A protein surface that mixes exposed hydrophobic side chains with arginines and lysines poses two problems at once. A binder has to shield the nonpolar groups from water while accommodating the positive charges around them. Our example is the bacterial large ribosomal subunit protein uL22, paired with a ranked series of variants of an 85-residue helical minibinder. The structures and binding effects described here, however plausible, are computed predictions and have not been measured.

Target sequence: MQSKAQAKWIRMSPRKVRRVVNEIRGKSCSEAVTILRFMPFSAAREVEKVLRSAMFNLINAEKAPISEDEANDLVVVEAYADQGPTLKRIQPRARGRAYPILKKSSHITVVVSDV

Starting binder sequence: SELEFDMQYLDANPNILEVFQMWIEEEIEGMDKEELADYEEELGEKEEFFQELHAGAPEEYKEILQQLIELLQKYMAYIQRLINQ

Computed backbone of the complex, before any changes:
């Protein structure tokens, strides 16, 4: 069995999200939750939300729901970030000159599976 | 249990204070004031997590957990100074 969850339009660069998801890929859901609970990154909170959504989809399934203990034993088989829209902002710099700053966004995907 | 997994993570990461300090400083770099305020709130939630963990942890883990709490408090105060500039 398998579950996928996504969060889109997260105002974080894919590089920052990838730092986090790379730590949980291949871990059990219980290990991944622990890693994310400790990490002092804003991205970790967002990734944890996505991971828990994937787990809860199976716990709350209409057909053949699983227990929390069974969900904790699932493996994070996919975890990745796609690049979302990039927002340009203007910020002043030395000598009164302004230039654009790129504000990147991400789409986060987490897939959990029993294999 | 969750406590067992939390203690295992501390055991596996003996450099956690130095790593967290580096990560927090990297995260703060380049943030605007709105982002700093959001991050300070997130660090506050993380502090609450470590406070609860400290209260329930075996004695041998209380010192490192206290140091983590103090690290987060230090950076929350630092963020407040940045916001108020």
């Amino acid at each position: 069995m398998q579950s996928k969850a996504q969060a889109k339009w997260i105002r974080m660069s894919p590089r920052k999200v990838r730092r986090v998801v790379n730590e949980i890929r291949g871990k059990s859901c219980s290990e991944a939750v622990t890693i994310l609970r400790f990490m002092p990154f804003s991205a970790a909170r967002e990734v944890e939300k996505v991971l828990r959504s994937a787990m809860f989809n199976l716990i709350n399934a209409e057909k053949a729901p699983i227990s929390e203990d069974e969900a904790n034993d699932l493996v994070v088989v996919e975890a990745y970030a796609d690049q979302g829209p990039t927002l340009k902002r203007i910020q002043p710099r030395a000598r009164g000159r302004a230039y654009p700053i790129l504000k990147k966004s991400s789409h986060i995907t987490v897939v959990v599976s029993d294999v | 249990s969750e406590l067992e997994f939390d203690m295992q993570y501390l055991d596996a990461n003996p450099n956690i204070l130095e790593v967290f300090q580096m990560w927090i400083e990297e995260e703060i770099e380049g943030m605007d004031k709105e982002e700093l305020a959001d991050y300070e709130e997130e660090l506050g939630e993380k502090e609450e997590f470590f406070q609860e963990l400290h209260a329930g942890a075996p004695e041998e883990y209380k010192e490192i957990l206290q140091q983590l709490i103090e690290l987060l408090q230090k950076y929350m105060a630092y963020i407040q100074r940045l916001i108020n500039q």

The site centers on target F38, at the end of a helix, and the following loop of M39, P40 and F41. Nearby are the target's basic residues K16, R19, R37, R45 and K103. Binder helix 1 lies along the target helix, helix 2 covers the loop, and helix 3 reaches both. Each step makes one mutation in the running best and is compared with it.

We begin with F20K in helix 2, where the binder's phenylalanine rests on target F38 and P40. The variant's predicted affinity for the target decreases. The lysine still touches both residues and adds a hydrogen bond to the F38 backbone, while binder E42 loses one to the backbone of target S42. A plausible cost is bringing a positive charge onto a nonpolar patch of an already basic surface. The starting design stays.

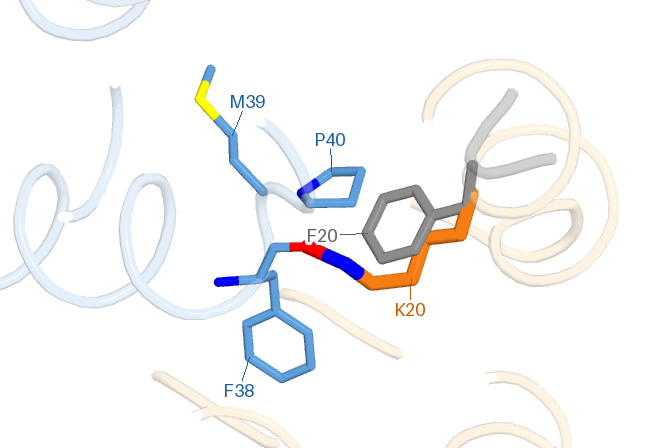
F20K beside target F38, M39 and P40, with the old side chain gray, the new one orange and target residues blue. Only one of the repeated predictions is pictured each time, with dashes for its possible hydrogen bonds; only those that persist from model to model count as bonds in the text.

F5L replaces a helix 1 phenylalanine that lies against target S30. The computed verdict is an improved binder, and F5L is carried forward. The leucine only grazes target S30 and T34, so added contact does not explain the gain. Leucine favors a helix more than phenylalanine does, which may contribute.

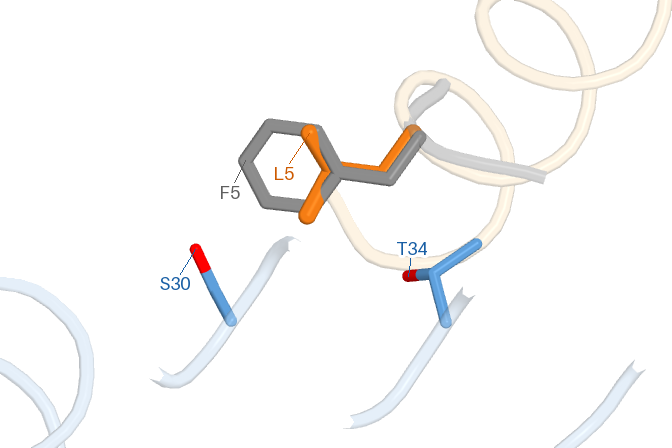
F5L with target S30 and T34.

E2M removes a binder glutamate that forms a salt bridge with target R37. Once it is made, the binder is expected to grip the target more tightly than the running best does, so the mutation is kept. The methionine brushes target S30, V33 and T34. Binder D6 also loses its bridge to R37, while binder E27 and E42 gain hydrogen bonds to target S42. Exposed salt bridges compete with water, and these two are apparently dispensable.

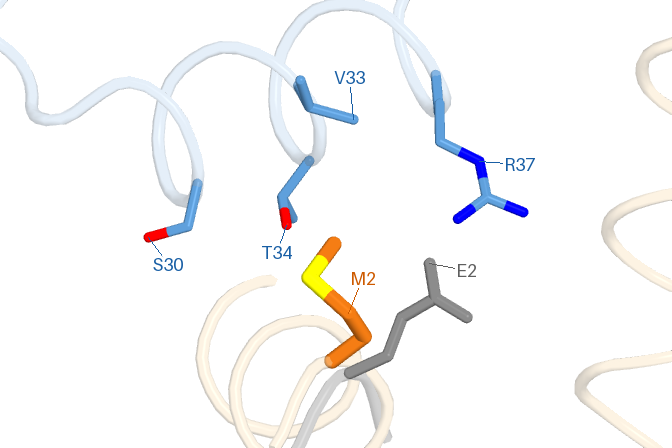
E2M with target S30, V33, T34 and R37.

D6A changes that now unpaired aspartate, which sits against target F38. Predicted affinity increases, and D6A joins the running best. Alanine keeps the F38 contact. Binder M2 and L5 settle onto target T34, and L5 also onto target E31, although binder Y9 leaves T34. The likely benefit is that a carboxylate no longer has to shed water beside an aromatic ring.

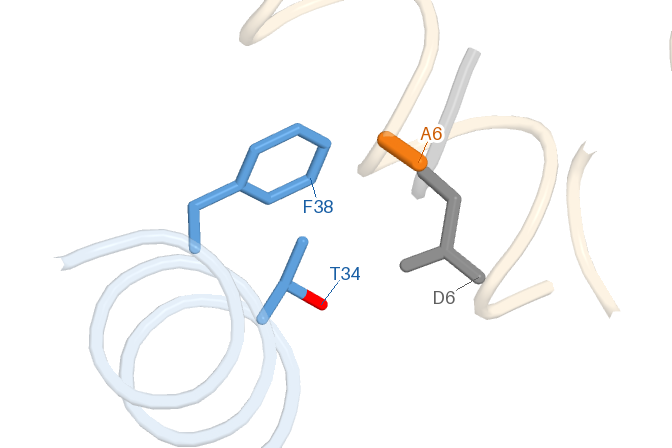
D6A with target T34 and F38.

E27D shortens a binder glutamate that pairs with target R19, lies on F41 and hydrogen bonds to S42. The prediction is an impaired binder, so E27 stays. Aspartate keeps the S42 bonds and gains a backbone hydrogen bond with target K16, but loses R19 and F41. Binder W23 and Y39 also come off target P40. Perhaps satisfying the shorter carboxylate pulls its neighbors out of position on the loop.

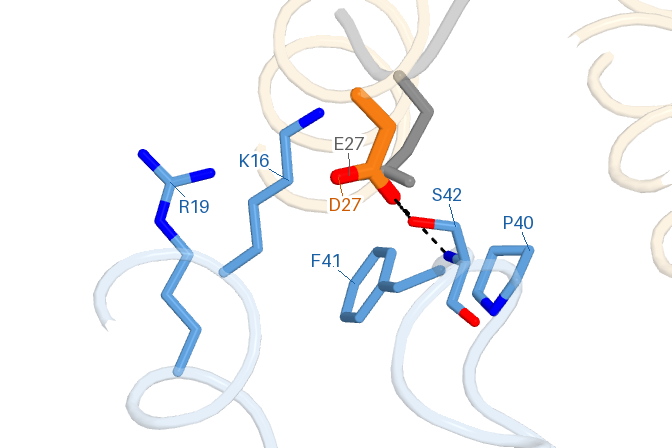
E27D with target K16, R19, P40, F41 and S42.

Y9W enlarges a helix 1 aromatic that touches target I35 and F38. With this mutation, the modelled grip is looser than that of the running best, and tyrosine is retained. Tryptophan meets target F38 and M39 but gives up I35, and binder L5, I16 and Y39 each lose a contact. The double ring may be too bulky to fit without shifting the rest of the interface.

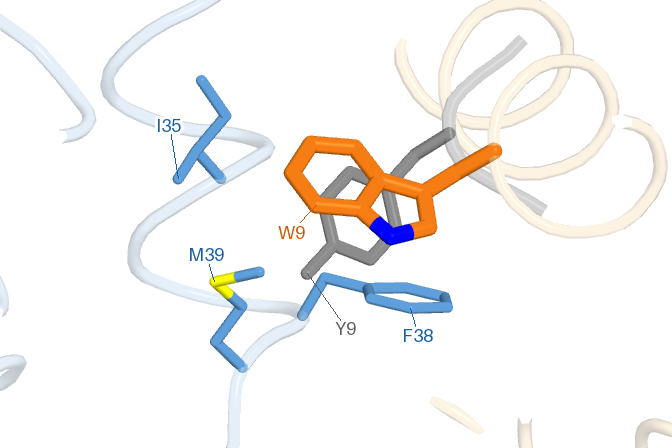
Y9W with target I35, F38 and M39.

I24Y puts an aromatic ring where a binder isoleucine meets target P40. Predicted affinity is maintained, and the running best is unchanged. Tyrosine also rests on P40. Elsewhere, salt bridges to target R19 and K103 disappear while contacts with target M39, S42 and R45 appear, so gains and losses may cancel.

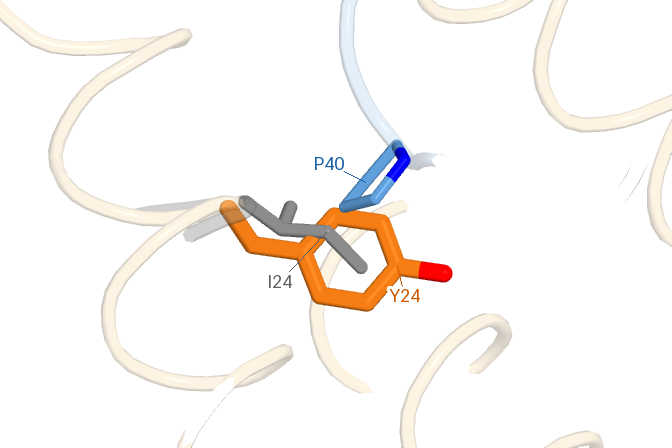
I24Y with target P40.

E27R reverses the charge of the binder glutamate that engages target R19, F41 and S42. The computed verdict is a severely impaired binder, and the mutation is dropped. No reliable bound arrangement emerges, so there are no new contacts to describe. Repulsion from target K16 and R19 is a reasonable inference, possibly compounded by the bulk of arginine.

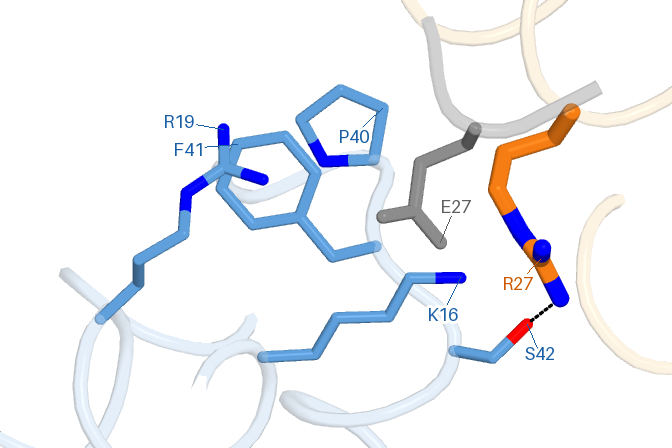
E27R with target K16, R19, P40, F41 and S42.

E42V takes us to helix 3, where the binder's glutamate lies against target S42 and R45 and hydrogen bonds to the R45 backbone. Once it is made, the binder is predicted to hold the target more tightly, and this variant becomes the running best. Valine still touches both residues. Binder D38 gains a salt bridge to target R45 and binder Y39 reaches target F41, though some contacts with target S42 and M39 are lost. A compact nonpolar group seems to suit this spot, leaving neighboring acids to pair with the arginine.

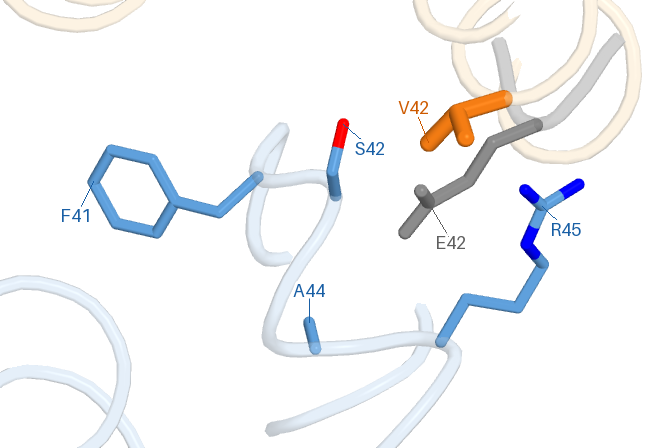
E42V with target F41, S42, A44 and R45.

A6G removes the binder methyl group that touches target F38. Computed affinity holds steady, and alanine stays. Glycine makes only glancing contact with target T34 and F38. This suggests that the earlier gain at position 6 owes more to removing aspartate than to anything alanine supplies.

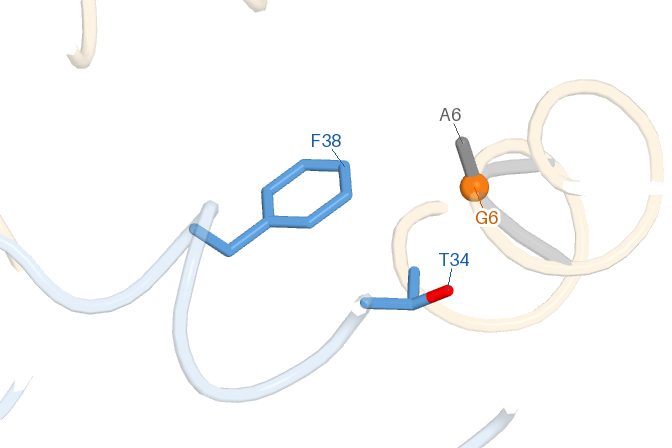
A6G with target T34 and F38.

L53W enlarges a helix 3 leucine that leans on target F38. The prediction is an equivalent binder, so leucine remains. Tryptophan spreads across target T34, R37 and F38, but binder F49 loses its own hold on F38. The larger side chain may simply trade one contact for another.

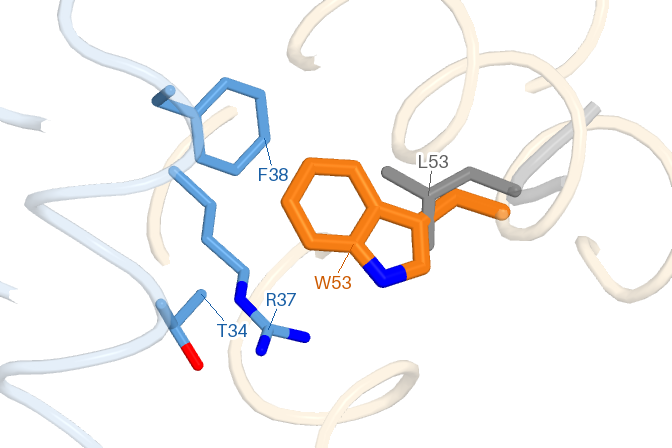
L53W with target T34, R37 and F38.

A6S adds a hydroxyl to the binder alanine beside target F38. The variant is expected to grip about as tightly as the running best, and it is not adopted. Serine keeps the F38 contact, and the other contacts are unchanged. Small, uncharged residues appear interchangeable here.

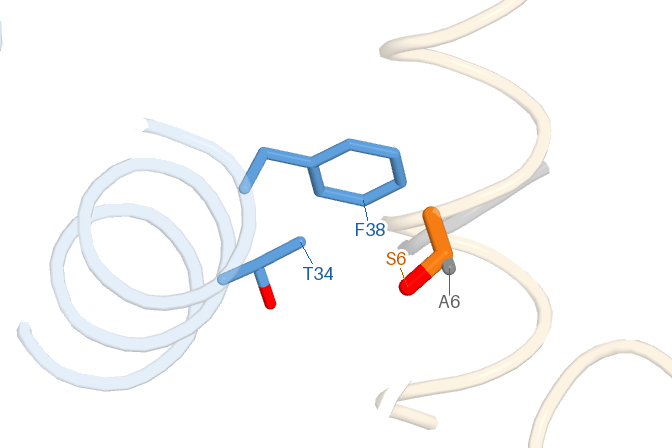
A6S with target T34 and F38.

F20D puts an acid in place of the binder ring that covers target F38 and P40. Predicted affinity is maintained, leaving the running best as it is. Aspartate touches only P40, so the ring looks dispensable. The contrast with lysine points to the sign of the charge, although the two mutations are made in different backgrounds.

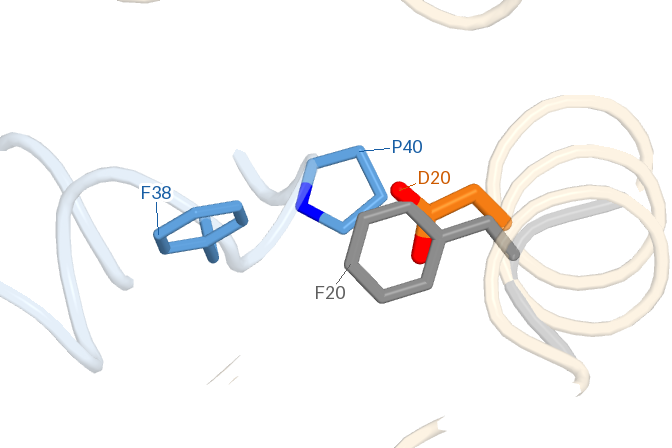
F20D with target F38 and P40.

E35D shortens the helix 3 glutamate that pairs with target K103. The modelled result is an equivalent binder, and E35 is kept. Aspartate scarcely reaches the lysine, which implies that this outlying salt bridge contributes little.

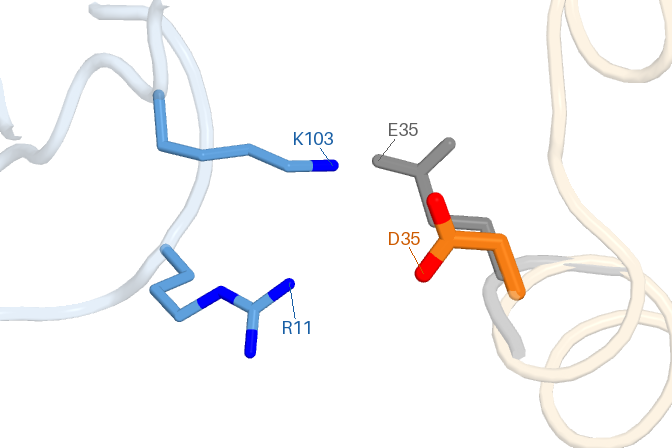
E35D with target R11 and K103.

F20W swaps the binder phenylalanine on target F38 and P40 for a larger aromatic. The predicted grip is about as tight as before, so phenylalanine stays. Tryptophan keeps both contacts and hydrogen bonds to the F38 backbone, while binder F49 and L53 lose touch with F38. Space around that target ring seems limited, so that one side chain gains at the expense of others.

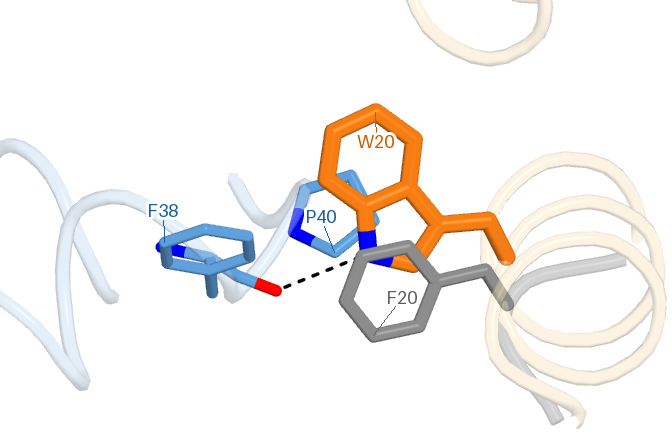
F20W with target F38 and P40.

W23M replaces the binder tryptophan lying over target P40 and F41. Computed affinity is essentially unchanged, and the mutation is not carried forward. Methionine reaches the same two residues, suggesting that a flexible nonpolar chain covers this part of the loop as well as a ring does.

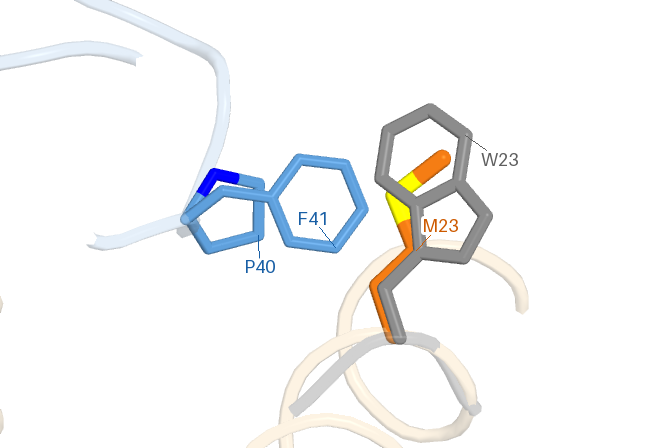
W23M with target P40 and F41.

Y9F strips the hydroxyl from the binder tyrosine against target I35 and F38. The predicted verdict is an equivalent binder, and tyrosine remains. Phenylalanine preserves both contacts. Taken with the tryptophan result, this suggests that ring size matters here and the hydroxyl does not.

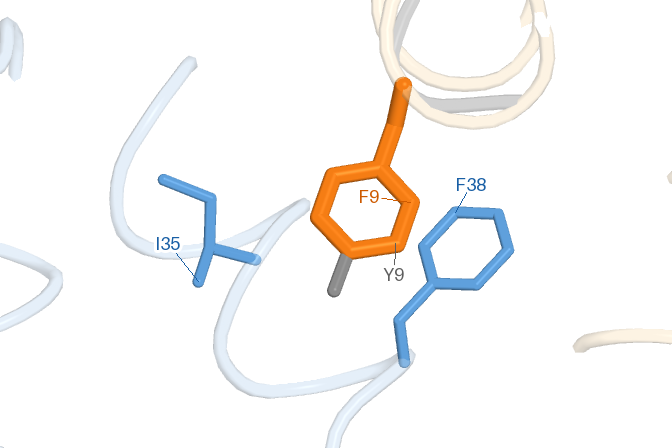
Y9F with target I35 and F38.

E27S removes the binder carboxylate that pairs with target R19, along with most of the chain that lies on target F41. The binder is expected to hold on about as tightly as the running best, which stays in place. Serine only skims target P40 and F41. Losing the salt bridge is therefore unlikely to explain the aspartate and arginine results by itself, and those residues probably bring penalties of their own.

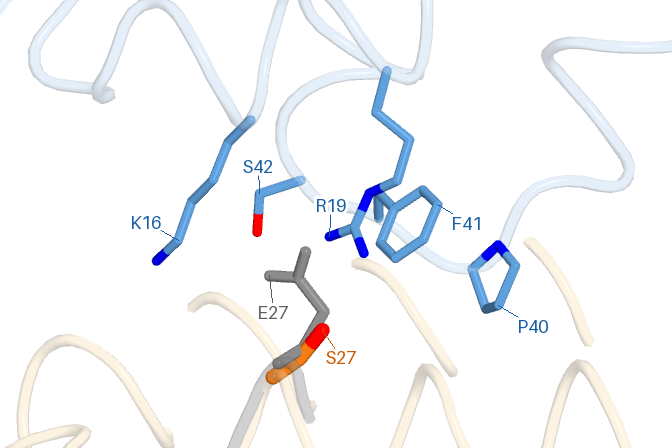
E27S with target K16, R19, P40, F41 and S42.

E26Q neutralizes the adjacent binder glutamate, which also pairs with target R19. Predicted affinity is maintained, and E26 is retained. Glutamine has little contact with the arginine. This bridge may be too exposed to matter, or redundant while binder E27 is present.

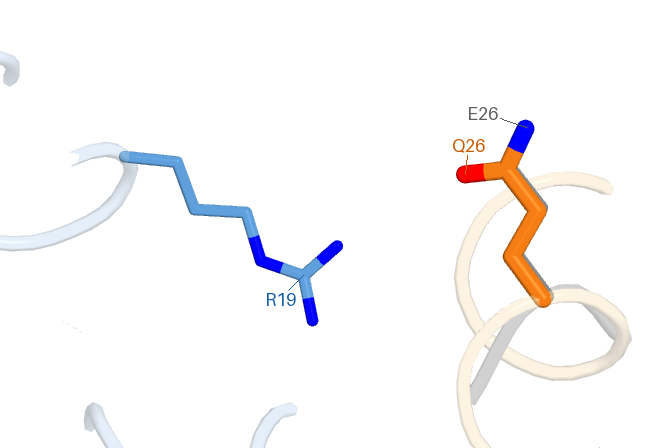
E26Q with target R19.

The best design overall is E2M/F5L/D6A/E42V. It is predicted to bind far better than the starting design, and its interface is modelled with confidence.

Final binder sequence: SMLELAMQYLDANPNILEVFQMWIEEEIEGMDKEELADYEEVLGEKEEFFQELHAGAPEEYKEILQQLIELLQKYMAYIQRLINQ

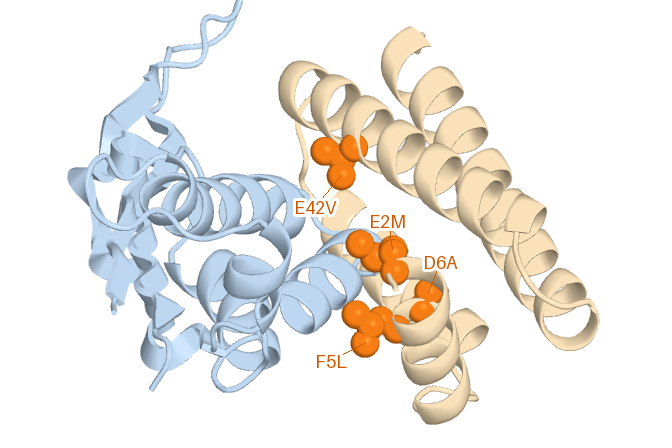
The final complex, with the target pale blue, the binder pale orange and the side chains of E2M/F5L/D6A/E42V as orange spheres.

For this target, the predictions favor a largely nonpolar cradle around F38 and the adjoining loop. Binder A6, Y9, L10, I16, F20, F49, F50 and L53 surround target F38, while binder F20, W23, I24 and Y39 cover target P40. Binder Y39 and K46 add hydrogen bonds to the target backbone. Several of these positions are never varied, so their importance rests on the modelled structure alone.

The favored side chains are mostly modest in size and uncharged: methionine at binder position 2, leucine at 5, a small neutral residue at 6, and valine at 42. Position 9 does best with tyrosine or phenylalanine. Positions 20, 23, 24 and 53 allow some latitude, but larger aromatics at 20, 24 and 53 bring no predicted gain. Acids around the rim complement the target's positive charge, though the bridges from binder positions 26, 27 and 35 can each be given up singly.

The predictions argue against acids at binder positions 2, 6 and 42, tryptophan at 9, and aspartate at 27. They also disfavor new positive charge facing the target loop, whether lysine at binder position 20 or, most strongly, arginine at 27.